# Editing a minibinder against a Nitrosopumilales DUF98 domain-containing protein

Target sequence: MSISKLDENDIFLKKILDAPLGQVVTVLGENLNCKICIDLIEQNTPKPGTKFERKIVVSADGLPIIRAIIKFDRNQLPDLVVNELLQKRSLVGTILNRYSILNDKKVISANFDKSGKIFYRVYEIQSHGKILFEIEEEIKLDHLDLIRKKYYL

Starting binder: MRITIYNQPKPPDIVAMIIEDTDTGEKRYVVGRAGSDGDDDPLDVFESDADFRRFIRENGFSDSKY

Structure prediction before any mutation:
């Protein structure tokens, strides 16, 4: 399934969908004449144990565009990476780059909701065959349409 | 953590950012290369909101009229 080909004339949406880890914000900033905000909303352990969830919202001029849940297990990550994650001061892509951890994105599933207004993805960030992160991502296409009509360069 | 990113209207080489620790309310005001989150080696750092606001205004970053 290739979501990036739903509208071949929609180059902006394709750039967003195809962006590597941590580069969606760059794509948004390069194509929209507005402020981009990244909020780390929370990071918790939903059950006692070693598994964490980090919730992120990306907004354009105050309007949410992307919501993501980043899941990780501290036992499956280097201690230095875990220490950085627990500080809640750096984005995941930045931490991996800081410690030179080469990684790939592997999309597991991608779907639209019934209305076609929300695009959902689940993907993994892998390094040397190990899953470092599982990311559940929601892109609010209706909000993106509103922002692009107002700010698209 | 909250990062607010200001971009120039033309394709930007640099971005201006306010990075807030939402637990303490402490803010950092930095300039970085496009694609950075300001936690790596910044190109410039401002000590105050006023200096940062003057910089983004004088350099046409995306905080102007919308």
């Amino acid at each position: 399934m290739s979501i990036s080909k739903l509208d071949e004339n929609d180059i902006f949406l394709k750039k967003i969908l195809d962006a590597p880890l941590g580069q969606v914000v760059t794509v948004l900033g390069e194509n929209l004449n507005c402020k981009i905000c990244i909020d780390l909303i929370e990071q918790n352990t939903p059950k006692p144990g070693t598994k964490f969830e980090r919730k992120i919202v990306v907004s354009a001029d105050g309007l949410p565009i992307i919501r993501a849940i980043i899941k990780f297990d501290r036992n499956q990550l280097p201690d230095l990476v875990v220490n950085e994650l627990l500080q809640k001061r750096s984005l995941v892509g930045t931490i991996l780059n800081r410690y030179s951890i080469l990684n790939d994105k592997k999309v597991i599933s991608a779907n639209f909701d019934k209305s076609g207004k929300i695009f959902y993805r689940v993907y993994e960030i892998q390094s040397h065959g190990k899953i470092l992160f599982e990311i559940e991502e929601e892109i609010k296409l209706d909000h993106l349409d509103l922002i692009r009509k107002k700010y698209y360069l | 953590m909250r990062i607010t990113i200001y971009n120039q209207p033309k394709p930007p080489d640099i971005v201006a950012m306010i990075i807030e620790d939402t637990d303490t309310g402490e803010k950092r005001y930095v300039v970085g290369r496009a694609g950075s989150d300001g936690d790596d080696d910044p190109l410039d750092v401002f000590e105050s909101d006023a200096d940062f606001r003057r910089f983004i205004r004088e350099n046409g970053f995306s905080d102007s009229k919308y």

All structures and binding effects here are computed, not measured, and may be mistaken.

## I5E

I5E is predicted to be a probably worse binder than the starting design, which remains the reference. Binder Ile5, in the first strand, makes a backbone hydrogen bond with target Ile36. The mutant cannot be placed reliably on the target; one possible cause is a charge beside a hydrophobic surface.

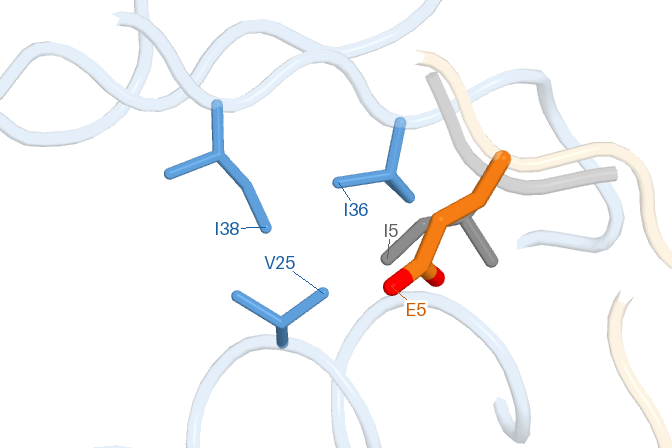
I5E near target Val25, Ile36 and Ile38, with the old side chain gray, the new one orange and target residues blue. Only one of the repeated predictions is pictured each time, with dashes for its possible hydrogen bonds; a bond that most other predictions lack is treated as absent in the text.

## N7F

The predicted affinity of N7F, set against the reference, comes out ahead. In this binder loop, Asn7 touches only target Gly29, whereas Phe7 also reaches Val25, Thr26 and Ile36. The ring plausibly covers a largely nonpolar patch between helix and strand, where glycine leaves room. This mutant becomes the reference.

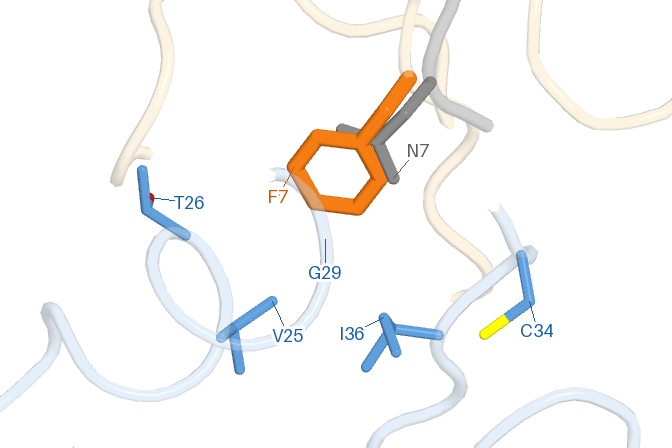
N7F beside target Val25, Thr26, Gly29 and Ile36.

## F7Q and D37E

With F7Q and D37E together, modelled binding is judged equivalent, and neither is kept. Binder Gln7 retains only target Gly29. Binder Glu37 gives up hydrogen bonds to target Leu91 and Thr94 but lies against Gly22, Val25, Ile38 and Leu91. That packing may offset the missing ring, though the effects are not separated.

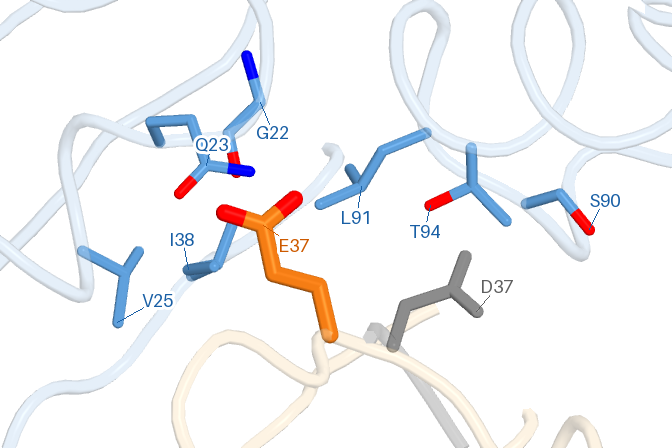
D37E among target Gly22, Val25, Ile38, Leu91 and Thr94.

## D39T and D40Y

Prediction for D39T with D40Y: probably a worse binder, so the reference stands. Both binder loop aspartates lose salt bridges to target Arg98, and the binder shifts. Its Thr39 meets target Leu91 and Thr94, while its Tyr40 only grazes Asn97. Lost charge pairing is a plausible cause.

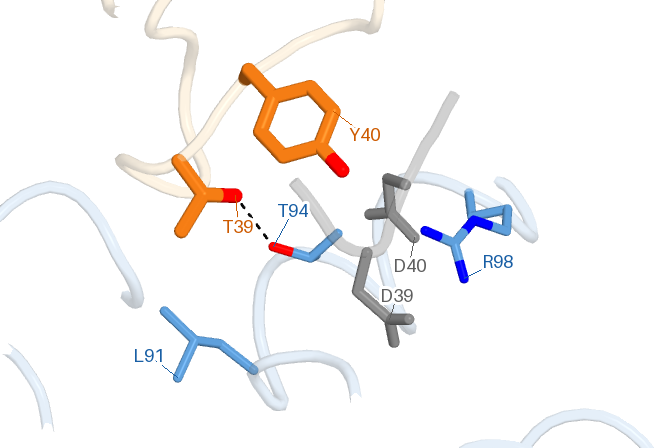
D39T and D40Y near target Leu91, Thr94 and Arg98, with the old binder laid onto the new pose.

## S62N and S64P

The computed affinity of S62N with S64P comes out even, and both edits are dropped. Binder position 62 trades packing against target Cys34 for a hydrogen bond to its backbone, apparently a fair exchange. Binder position 64 has no lasting contact either way.

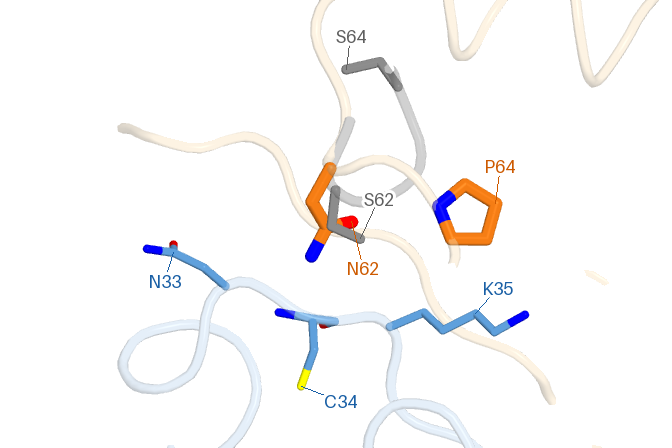
S62N and S64P near target Asn33, Cys34 and Lys35.

## R28E

Compared with the reference, R28E is predicted to bind equally well and is not retained. Neither side chain at this position in the binder's third strand holds a steady target contact, which may explain why reversing the charge is tolerated.

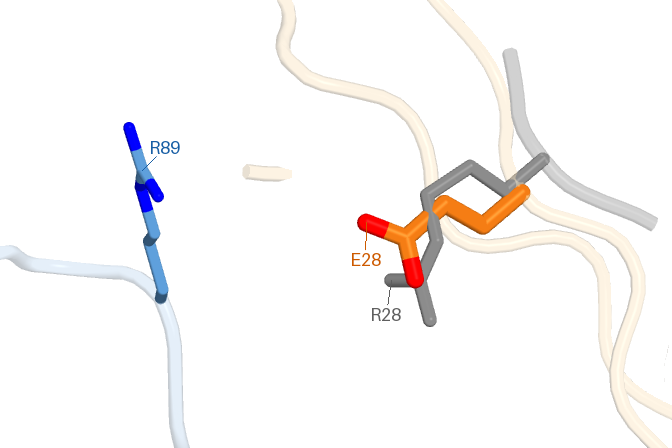
R28E near target Arg89.

## F7L

Prediction for F7L: probably a worse binder, so Phe7 stays. Leucine keeps target Val25 and Gly29 but loses Thr26 and Ile36. Hydrophobicity alone seems insufficient without the ring's breadth.

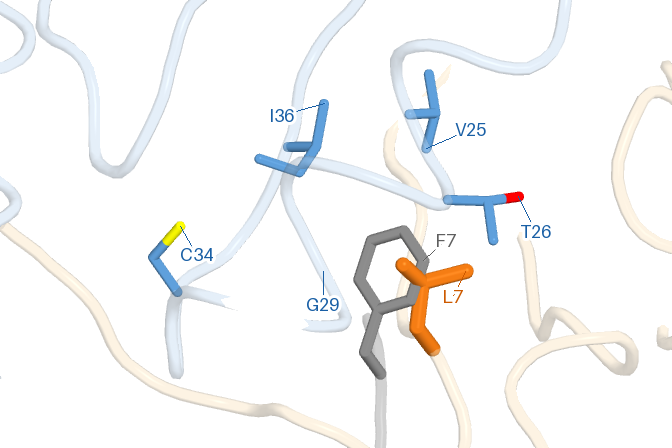
F7L beside target Val25, Thr26, Gly29 and Ile36.

## I5V

The expected affinity of I5V comes out level with the reference, which is unchanged. Binder Val5 preserves the backbone hydrogen bond to target Ile36 and touches Val25. Unlike glutamate, valine shares isoleucine's nonpolar, strand-favoring character, which probably suits this site.

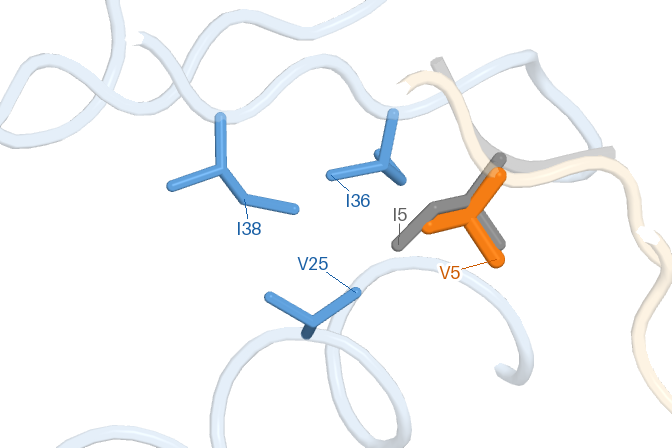
I5V near target Val25, Ile36 and Ile38.

## S62R and Y66N

For S62R with Y66N, predicted binding is judged better, and both edits enter the reference. Binder Ser62 rests on target Cys34; Arg62 instead packs against target Asn33 and hydrogen-bonds to it and to the Gly29 backbone. Binder Ser64 gains a hydrogen bond to target Asp61. Binder position 66 has no stable contact before or after, so the long, polar arginine is the likelier contributor, but it is not tested alone.

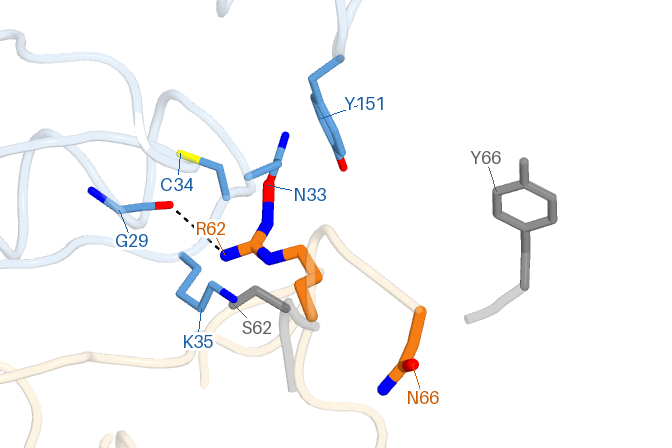
S62R and Y66N with target Gly29, Asn33, Cys34 and Tyr151.

## F7L in the Arg62 and Asn66 background

Prediction for F7L on the updated reference: probably a much worse binder, and it is discarded. Of the ring's target partners, leucine now keeps only Gly29. Binder Tyr6 and Asp63 also lose contacts with target Lys35, suggesting that the disturbance spreads.

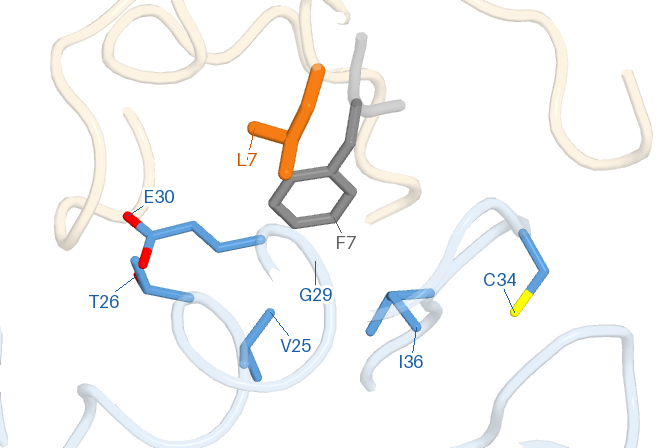
F7L near target Val25, Thr26, Gly29, Glu30 and Ile36.

## D37P

The modelled affinity of D37P comes out even, and Asp37 stays. The aspartate touches and hydrogen-bonds to target Thr94, while the proline mutant keeps a backbone hydrogen bond to it. Binder Ala34 gains one to target Thr26. An acid appears dispensable here.

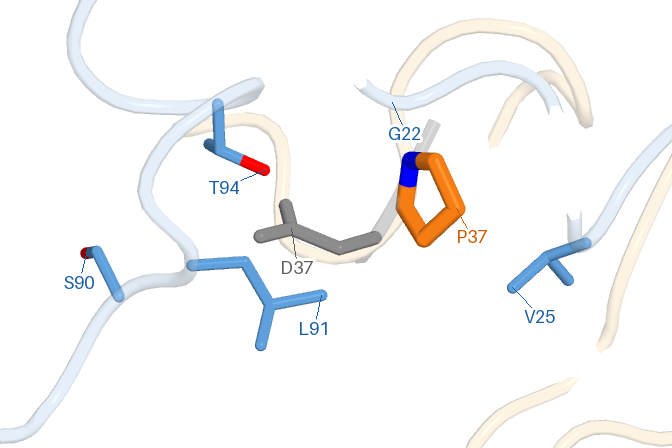
D37P near target Ser90, Leu91 and Thr94.

## D39A

Against the reference, D39A gives equivalent computed binding and is not carried forward. Alanine loses the hydrogen bond to target Ser90 and the salt bridge to Arg98. Binder Asp40 still pairs with that arginine, which may be enough.

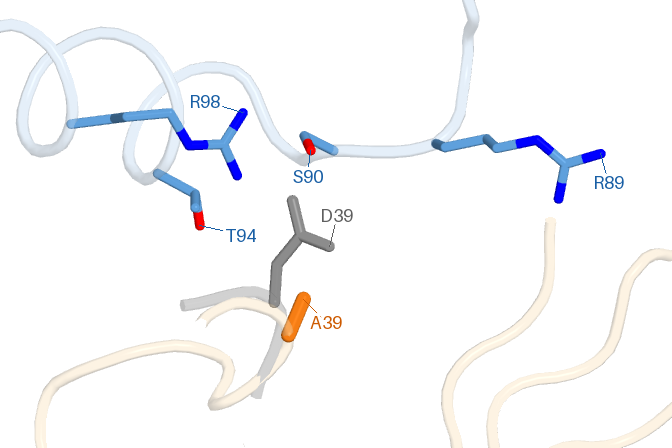
D39A near target Arg89, Ser90, Thr94 and Arg98.

## D40W and R62S

Prediction for D40W with R62S: probably a worse binder, leaving the reference in place. Binder position 40 loses its salt bridge to target Arg98, and position 62 lets go of target Gly29 and Asn33. Neither replacement finds a steady partner, so either loss, or both, could be responsible.

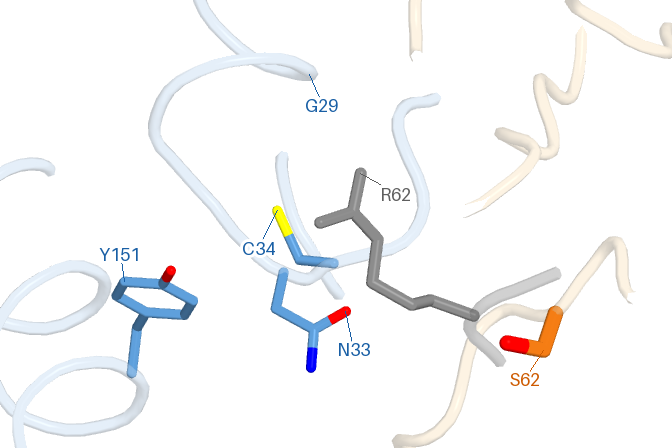
R62S near target Gly29, Asn33, Cys34 and Tyr151.

## F7I

The predicted affinity of F7I comes out far behind, so the edit is dropped. Binder Ile7 keeps target Thr26 and Gly29 and adds Glu30, but leaves Val25 and Ile36. Like leucine, it seems unable to span the patch from helix to strand.

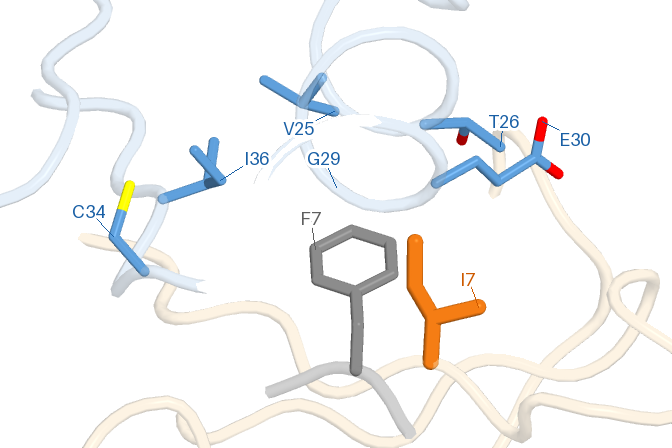
F7I beside target Val25, Thr26, Gly29, Glu30 and Ile36.

## Y6N and R62M

With Y6N and R62M, modelled binding is judged far worse, and neither is kept. Binder Asn6 still touches target Lys35, as tyrosine does. Binder Met62 rests on target Asn33 but lacks arginine's hydrogen bonds. Their loss may matter, as may placing a poorer strand former at position 6.

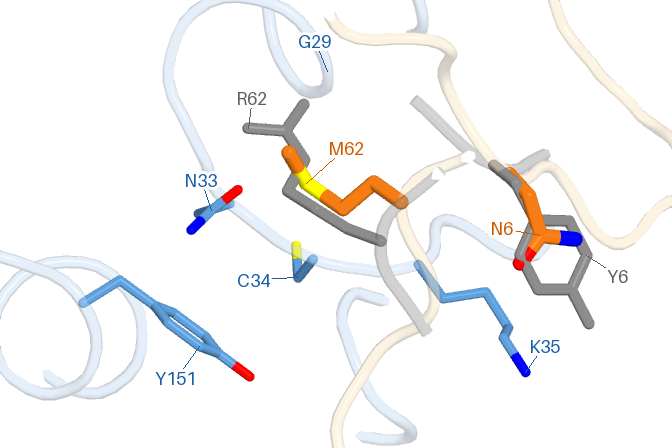
Y6N and R62M near target Gly29, Asn33, Lys35 and Tyr151.

## I56L

Prediction for I56L: probably a better binder, and it becomes the reference. Neither residue at this binder helix position steadily touches the target. Elsewhere, binder Phe7 gains target Glu30, while binder Asp39 loses target Ser90 and Arg98, and binder Asp37 stops packing against target Thr94. These contacts do not explain the gain.

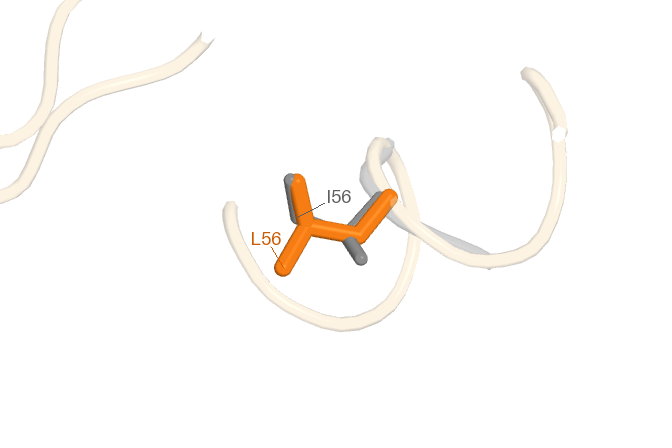
I56L, with no target residue close enough to be drawn.

## The resulting design

The best design carries N7F, I56L, S62R and Y66N. It is predicted to bind far better than the start, with a confidently modelled interface.

Final binder: MRITIYFQPKPPDIVAMIIEDTDTGEKRYVVGRAGSDGDDDPLDVFESDADFRRFLRENGFRDSKN

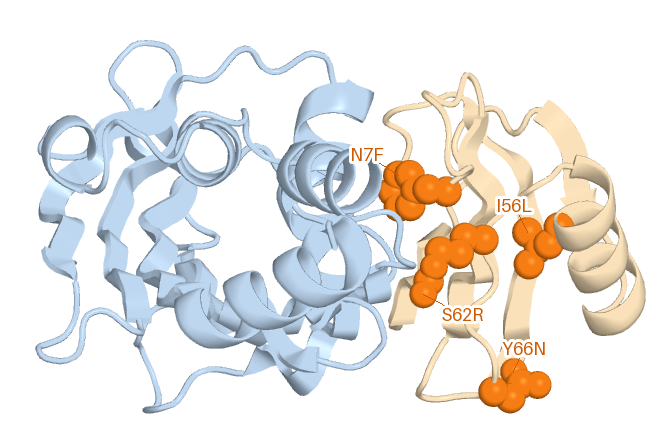
The final complex, with the target pale blue, the binder pale orange and side chains that differ from the start as orange spheres.

## What the predictions favor

The predictions favor a binder strand whose Met1, Ile3 and Ile5 pair backbones with target Leu40, Ile38 and Ile36. Binder Arg2 and Asp21 add salt bridges to target Asp39 and Arg89, though no edit tests them. Binder position 5 suits isoleucine or valine, and glutamate is best avoided.

The clearest preference is phenylalanine at binder position 7, spanning target Thr26, Gly29 and Ile36. Leucine and isoleucine fall short, and glutamine holds level in its only test, alongside D37E.

Arginine at binder position 62, hydrogen-bonding around target Asn33, and aspartate at 40, facing target Arg98, also appear favored, although both inferences rest on paired edits. Mutants with an aromatic at 40, or with Y6N and R62M together, are predicted to bind less well.

Binder positions 28, 37 and 39 tolerate the single edits tried, so a visible polar contact need not be essential. Conversely, leucine is favored at 56 without any steady contact of its own.